# A minibinder against a Chromatiaceae SphA family protein

The binder covers a surface made mostly of β-strands, together with several loops, on an SphA family protein from Chromatiaceae. The long first strand of this 74-residue minibinder pairs with target strands on both sides, while its helix and C-terminal tail lie against neighboring loops and strands.

Target sequence: SAGAYLPYVWISAQATLDTPLGTVRRRDSTSGIGDLTLIPALLAWESGFWQFNALLPVYAPTGEYQAGRIANPGLNYWTFDPTLGASYNHDKIGFNAALHGGVSFNTENGETDYRSGSLVHLEASVQQLLPVGPGFLGIGAEAFSLEQITADRGSGARLGEFKGRTAGIGPVLSYILPRGKQTLVAELRWLPELDVSRRLKGDYVWLKLAYQF

Starting binder sequence: GELIIGVQRMEFNITIKYEGGKITEVSVSNDMDDDDVDLEINLDTDDPELIERLEKELVLVAQQVVGKLQRPHL

Here is the predicted structure of the unmutated complex.
Amino acid sequence: SAGAYLPYVWISAQATLDTPLGTVRRRDSTSGIGDLTLIPALLAWESGFWQFNALLPVYAPTGEYQAGRIANPGLNYWTFDPTLGASYNHDKIGFNAALHGGVSFNTENGETDYRSGSLVHLEASVQQLLPVGPGFLGIGAEAFSLEQITADRGSGARLGEFKGRTAGIGPVLSYILPRGKQTLVAELRWLPELDVSRRLKGDYVWLKLAYQF
Amino acid sequence: GELIIGVQRMEFNITIKYEGGKITEVSVSNDMDDDDVDLEINLDTDDPELIERLEKELVLVAQQVVGKLQRPHL
């Protein structure tokens, strides 16, 4: 299958330079449509209760960006994120678990001479499905982590390597509606970042609408 | 096929310690001041070139922090 991902980004940022002479503090905020992500699902296959997939999310620099601002909805570079996944779905119990992992590779932001280093990431989720109406309600959670594994580069990498990490966990709610050969899925996730080093800290609310046939 | 839409909300404070012409520490937190203006300068100097250079350094350093990819998971 294939998919698309479009965020609306809300950023409120403050930066403070603390020197022996005193401080300089700058505040900037923005909201807008962020970078479009295209998700071609390259391969998918099943064996019993297990499903496996390989996908290549591509983040395009389509969001608004202005060099010189602290807060921008877009990042002004491409990201290629080869990812593998495995899930376990027990039809009779209604238990689902999934694990995805991948590595993100970034191109240069030519306006700032900056290349963000590569990231490894893992996502794990569990859900319990309950029959509700004509479909199934899923209740569960997703944990995630990412870690930068190569250095930031370029003259815009003024902090040097500055490798960061993020981890968090949040609730997942879904509804799965089988319709003959077709399946409709709605999924709502709230993903707060709970442990962050050398990266922005925030949270995400995502609504996925999926159609499978 | 699938479509994912949503809201990404980020609030953060970047604190940069700058000593001897070098950055010595950087921390990122979500301790935002609610009432601050867009630019606040409290420096014990009248030198306009130094003030401008420190403002520029603040923005350039902050841009590295904010430029990292924030959405690598599905």
């Amino acid at each position: 299958s294939a998919g698309a991902y479009l965020p609306y980004v809300w950023i409120s940022a403050q930066a403070t330079l603390d020197t022996p002479l005193g401080t300089v503090r700058r505040r900037d905020s923005t909201s807008g449509i962020g970078d479009l992500t295209l998700i071609p699902a390259l391969l998918a296959w099943e064996s019993g209760f297990w499903q496996f997939n390989a996908l290549l999310p591509v983040y395009a620099p389509t969001g608004e960006y202005q060099a010189g601002r602290i807060a921008n909805p877009g990042l002004n570079y491409w990201t290629f994120d080869p990812t593998l996944g495995a899930s376990y779905n027990h039809d009779k119990i209604g238990f689902n678990a999934a694990l995805h992992g991948g590595v993100s590779f970034n191109t240069e932001n030519g306006e700032t001479d900056y290349r963000s280093g590569s990231l490894v990431h893992l996502e794990a989720s569990v859900q319990q499905l309950l029959p509700v109406g004509p479909g199934f309600l899923g209740i569960g959670a997703e944990a995630f982590s990412l870690e930068q594994i190569t250095a930031d580069r370029g003259s815009g990498a003024r902090l040097g390597e500055f490798k960061g990490r993020t981890a968090g966990i949040g609730p997942v709610l879904s509804y799965i509606l089988p319709r003959g050969k077709q399946t409709l899925v709605a999924e709502l996730r709230w993903l707060p970042e709970l442990d962050v080093s050398r990266r922005l800290k925030g949270d995400y609310v995502w609504l996925k609408l999926a159609y499978q046939f | 096929g699938e479509l994912i839409i949503g809201v990404q909300r980020m609030e953060f404070n970047i604190t940069i310690k700058y000593e001897g012409g070098k950055i010595t520490e950087v921390s990122v937190s979500n301790d935002m001041d609610d009432d601050d203006v867009d630019l606040e300068i409290n420096l014990d100097t009248d030198d306009p070139e130094l003030i401008e250079r420190l403002e520029k350094e603040l923005v350039l350093v902050a841009q590295q922090v904010v430029g990292k990819l924030q959405r690598p998971h599905l």

All structures and binding outcomes here are computed predictions, not measurements. Each candidate carries one mutation in the working design, the best binder so far, and is compared with it.

## Paired strands

The first candidate is N42D, in the binder's third strand, where asparagine pairs through its backbone with target T23. Once the mutation is made, the predicted interaction is about the same as in the working design. Aspartate keeps the pairing, which probably depends little on side-chain charge. N42 stays.

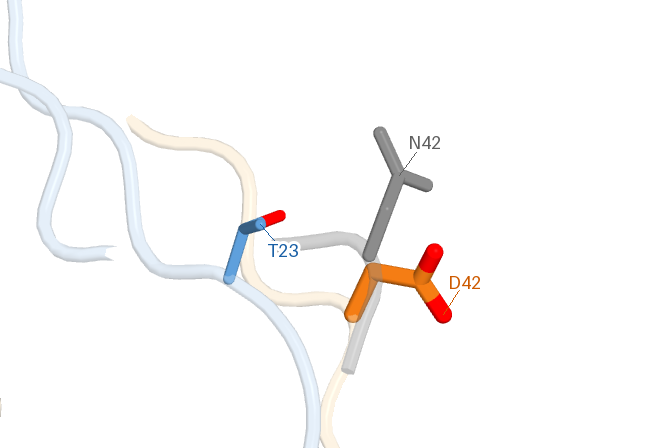
N42D beside target T23, with the old side chain in gray, the new one in orange and target residues in blue. Here and below, any dashes link polar atoms that lie close in one sampled model; the text counts only contacts that most of the models share.

I14T lies in the first strand, where isoleucine forms backbone hydrogen bonds with target Q14 and T16 and rests against A15. Introducing it leaves predicted affinity roughly unchanged. Threonine keeps these contacts, and its similar β-branched shape likely suits the strand as well. The mutation is not adopted.

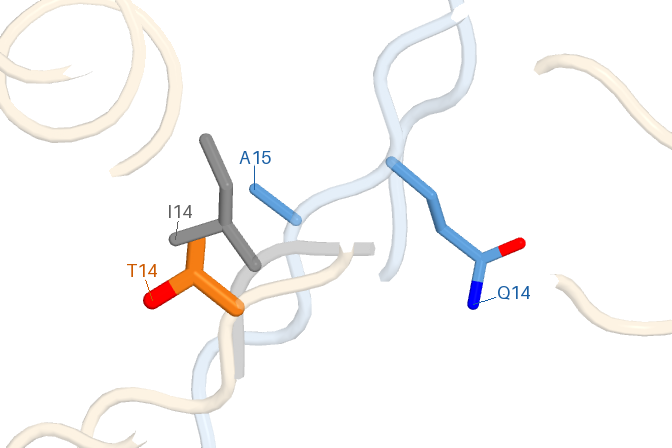
I14T with target Q14 and A15.

V7I changes a first-strand valine whose backbone pairs with target V205. For this variant, the computed result is a gain in binding over the working design. The pairing persists, and elsewhere binder R71 gains a salt bridge to target D81 while binder K68 loses contact with target R199. Isoleucine adds nonpolar bulk while remaining β-branched, but no new local contact explains the gain. V7I enters the working design.

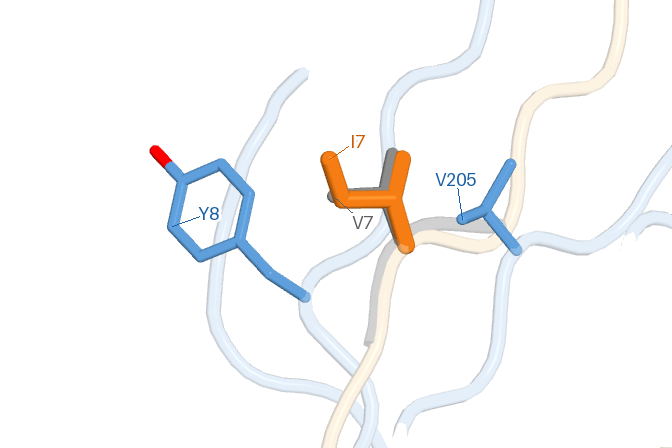
V7I with target Y8 and V205.

## Loops and the adjoining strand

V37A shortens a binder loop residue whose backbone hydrogen-bonds to target R25. In this variant, the modelled interaction is weakened. Alanine loses that bond and only grazes target R27, and nearby binder D33 loses some contact with target Q14 and R25. Valine may help hold the loop in shape, and it is retained.

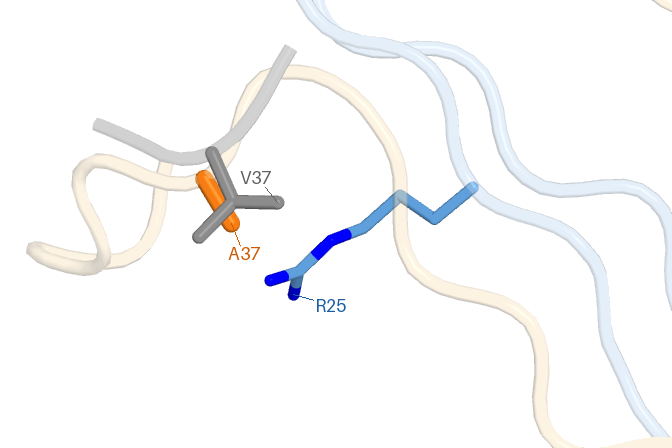
V37A with target R25.

Y18H sits near the end of the first strand, where tyrosine lies against target L17 and T19 and pairs with the backbone of D18. The change decreases the binder's predicted affinity. Histidine keeps the pairing and the L17 contact but no longer reaches T19, suggesting that the larger ring covers this patch better. Y18 stays.

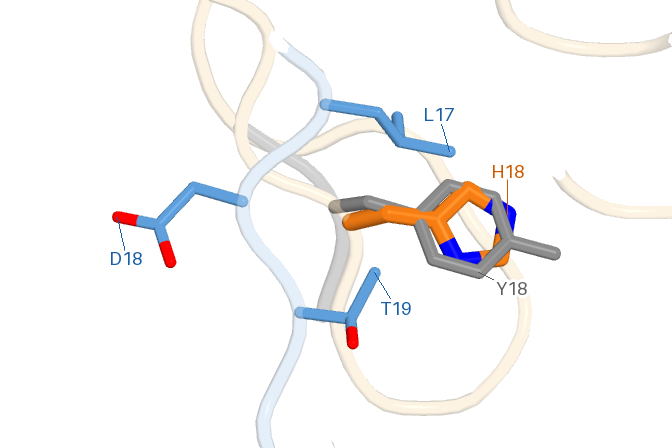
Y18H with target L17, D18 and T19.

R71W replaces an arginine in the binder's tail that forms salt bridges with target D81 and E123, hydrogen-bonds to H121 and Y204, and touches L146. The model suggests that it leaves affinity lower than before. Tryptophan lies against target L146 and Y204 but makes none of the polar bonds. Nonpolar contact apparently cannot replace a positive charge beside these acidic residues, and arginine is kept.

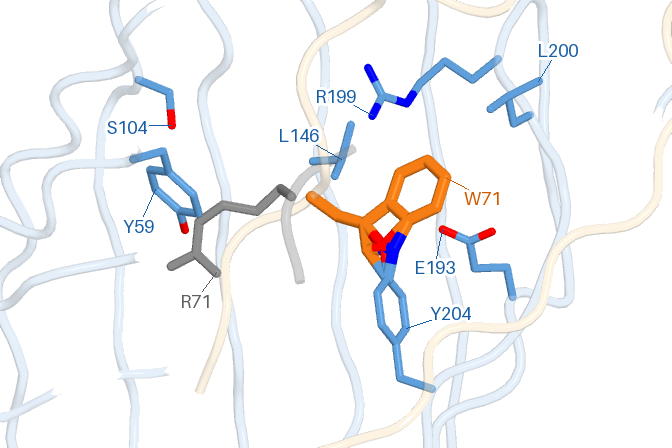
R71W with target Y59, S104, L146, E193, R199, L200 and Y204.

K68R lies just past the binder's helix. The lysine forms a salt bridge with target D152, hydrogen-bonds to Q148 and the backbone of F162, and also rests against F162. Once arginine is substituted, the predicted interaction is undermined. It keeps these contacts and adds a bond to the backbone of target R198, but it brings its charge close to target R199, and binder R71 loses its bridge to target D81. Repulsion and extra bulk may outweigh the added bond, and the mutation is dropped.

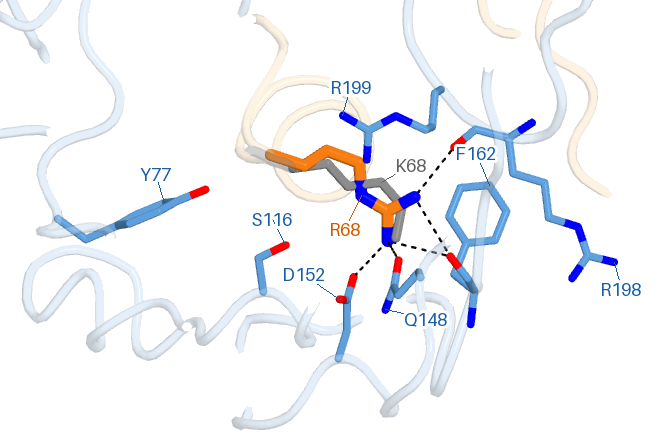
K68R with target Y77, S116, Q148, D152, F162, R198 and R199.

D38G removes the side chain of a binder loop residue that pairs through its backbone with target R27. Introducing it lowers predicted affinity. The pairing survives, but binder V37 loses its bond to target R25, and binder D33 loses some contact with target Q14 and R25. Glycine's flexibility plausibly loosens the loop, so aspartate remains.

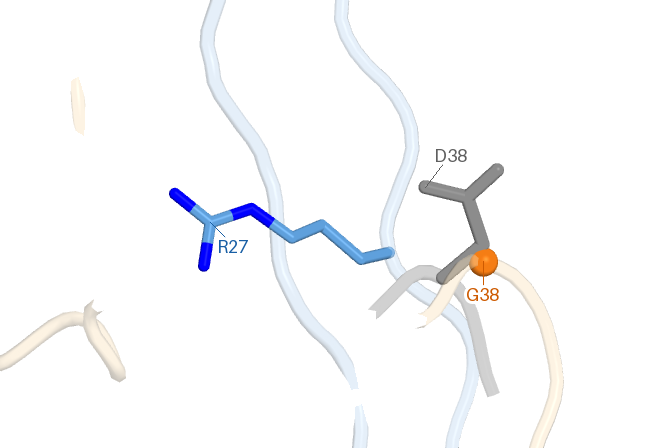
D38G with target R27.

N13D places a charge on a first-strand residue that touches and hydrogen-bonds to target Q14. The computed outcome is a loss of binding relative to the working design. Aspartate keeps both contacts, but binder D33 loses its hydrogen bonds to Q14, and binder F12 loses contact with target I11. A second carboxylate near Q14 may displace D33. N13 is retained.

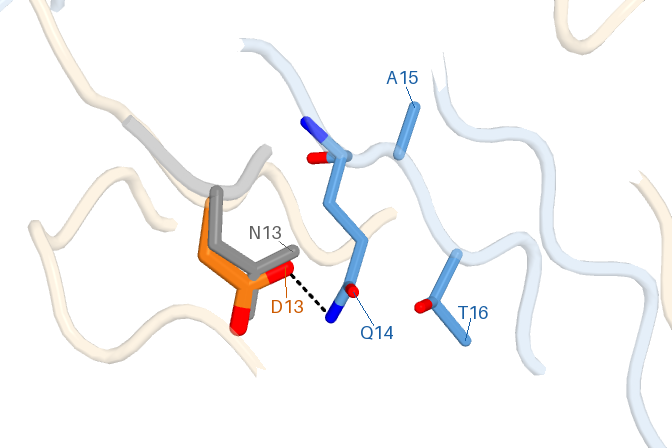
N13D with target Q14, A15 and T16.

## The helix

E57I replaces a glutamate in the binder's helix that forms a salt bridge with target R158. In this variant, the predicted interaction is strengthened. The bridge is gone and isoleucine only brushes target L17, while binder L39 gains contact with target R26 and binder Q64 loses a bond to the backbone of target G160. A nonpolar residue may settle the helix better near L17, although so light a contact does not fully explain the gain. E57I joins V7I in the working design.

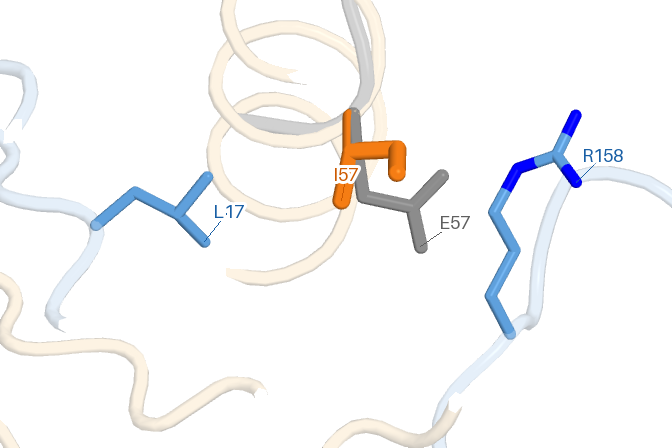
E57I with target L17 and R158.

## The first strand and flanking loops

G1Y adds a ring at the binder's N-terminus, where glycine pairs with the backbone of target Y211. The change decreases predicted affinity. Tyrosine keeps the pairing and reaches target F213, but binder E2 loses contact with target A210. The ring may shift the end of the strand, though the contacts give no clear cause. G1 stays.

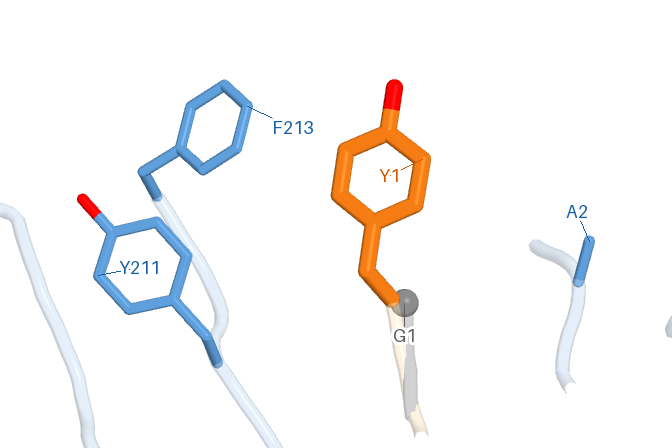
G1Y with target A2, Y211 and F213.

D33Y alters a binder loop aspartate that forms a salt bridge with target R25, hydrogen-bonds to Q14, and bonds through its backbone to Q14 and R27. The model suggests that affinity ends up lower than before. Tyrosine still lies against Q14 and R25 and keeps the backbone bond to Q14, but the other polar links disappear. A small acidic group seems better matched to this arginine-rich stretch, and D33 is kept.

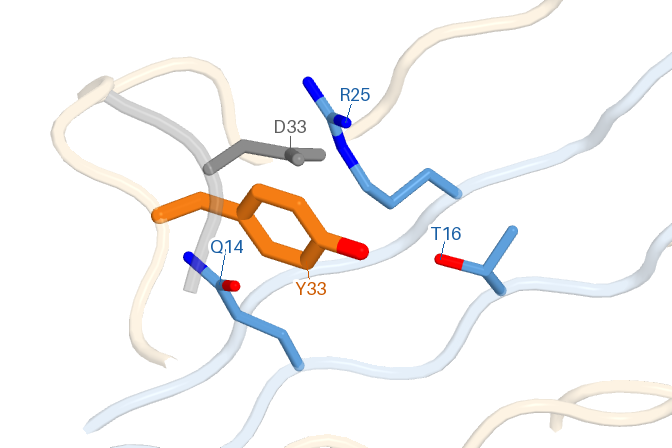
D33Y with target Q14, T16 and R25.

L3E changes a first-strand leucine that touches target A4 and pairs with the backbone of L209. Once the mutation is made, the modelled interaction is weaker. Glutamate preserves the pairing but loses the A4 contact, and binder E2 loses contact with target A210. A charged group is probably a poor fit among these nonpolar residues, and leucine remains.

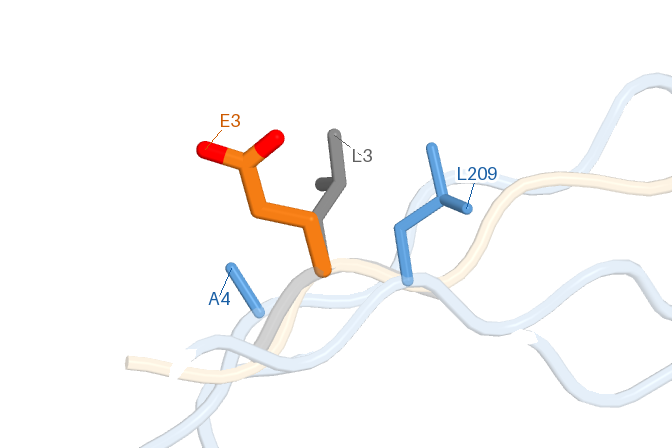
L3E with target A4 and L209.

G6Q adds a side chain where the binder's first strand pairs with the backbone of target Y8. Introducing it reduces predicted affinity. Glutamine keeps that pairing and touches target P7 and W206, but binder E2 loses its backbone bonds to target A2 and A4, and binder L3 loses contact with A4. Making room for the side chain likely pulls the start of the strand away. Glycine is retained.

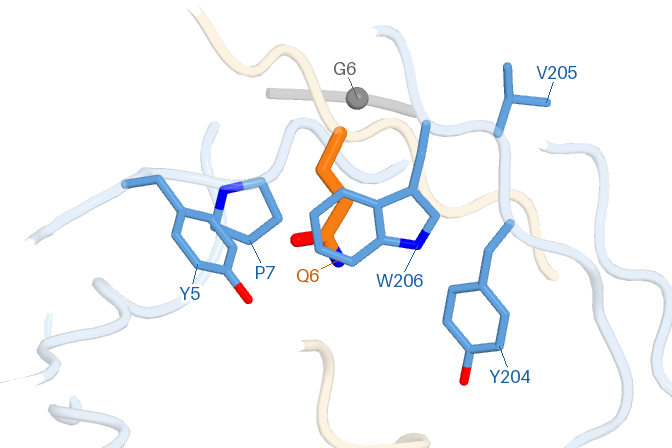
G6Q with target Y5, P7, Y204, V205 and W206.

E11H replaces a first-strand glutamate that makes only marginal contact with target S12 and K201. Computed binding is about level with the working design. Histidine pairs with the backbone of K201, while binder D33 loses some contact with target Q14. These changes may offset each other, or the side chain may matter little. E11 stays.

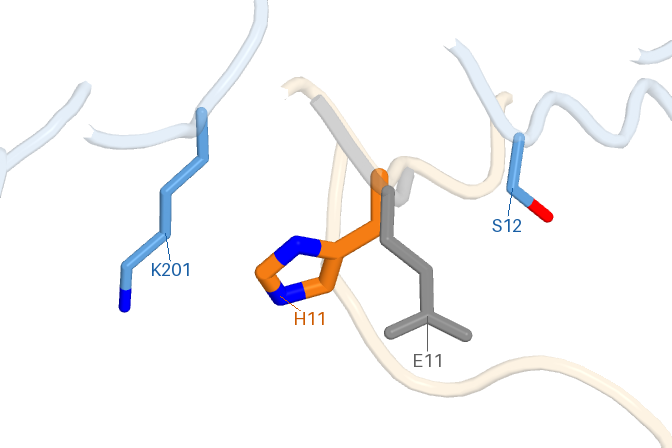
E11H with target S12 and K201.

K68A truncates the binder lysine that engages target Q148, D152 and F162. In this variant, the predicted interaction is greatly weakened. Alanine loses all those contacts and makes only a backbone hydrogen bond to target R199. Taken with K68R, this suggests that the site needs a long, positively charged side chain and fits lysine's slimmer tip best. K68 is kept.

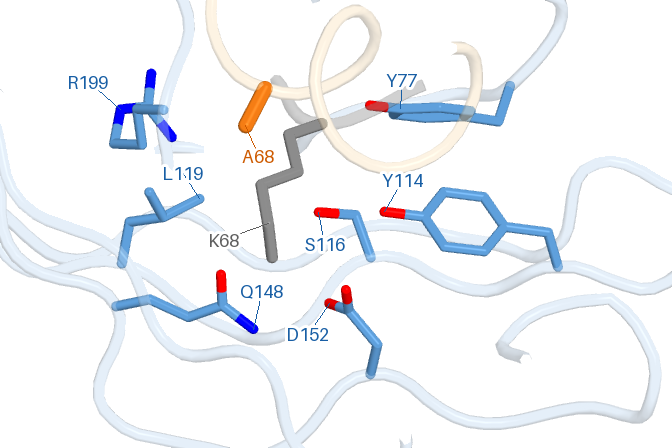
K68A with target Y77, Y114, S116, L119, Q148, D152 and R199.

## The interface as a whole

The best design carries V7I and E57I. It is predicted to bind far better than the starting design, and its interface is modelled with confidence.

Final binder sequence: GELIIGIQRMEFNITIKYEGGKITEVSVSNDMDDDDVDLEINLDTDDPELIERLEKILVLVAQQVVGKLQRPHL

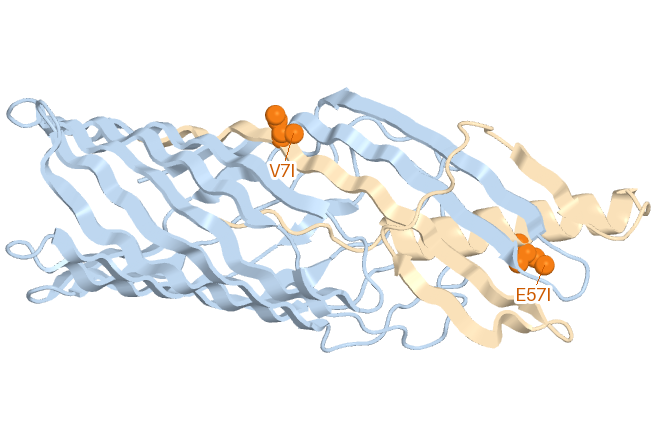
The final complex, with the target in pale blue, the binder in pale orange and side chains that differ from the start as orange spheres.

The predictions favor a binder whose first strand stays paired along its length, with target A2 through D18 on one side and D203 through Y211 on the other. Along that strand they favor glycine at binder positions 1 and 6, leucine at 3, isoleucine over valine at 7, neutral asparagine at 13 and tyrosine at 18. In the helix, they prefer isoleucine to glutamate at 57, even at the cost of a salt bridge. Binder positions 11, 14 and 42 tolerate the substitutions tried.

The other charged contacts tested appear more demanding. Binder K68, facing target Q148, D152 and F162, shows the largest predicted loss when shortened, and arginine is not an equal substitute. Binder R71 supplies positive charge to target D81 and E123, and binder D33 supplies negative charge to target R25, probably supported by V37 and D38 in the same loop. The predictions argue against trading R71 or D33 for an aromatic ring, trimming side chains in that loop, putting an acid at binder position 3 or 13, or adding bulk at the two first-strand glycines, even when the larger residue makes new contacts.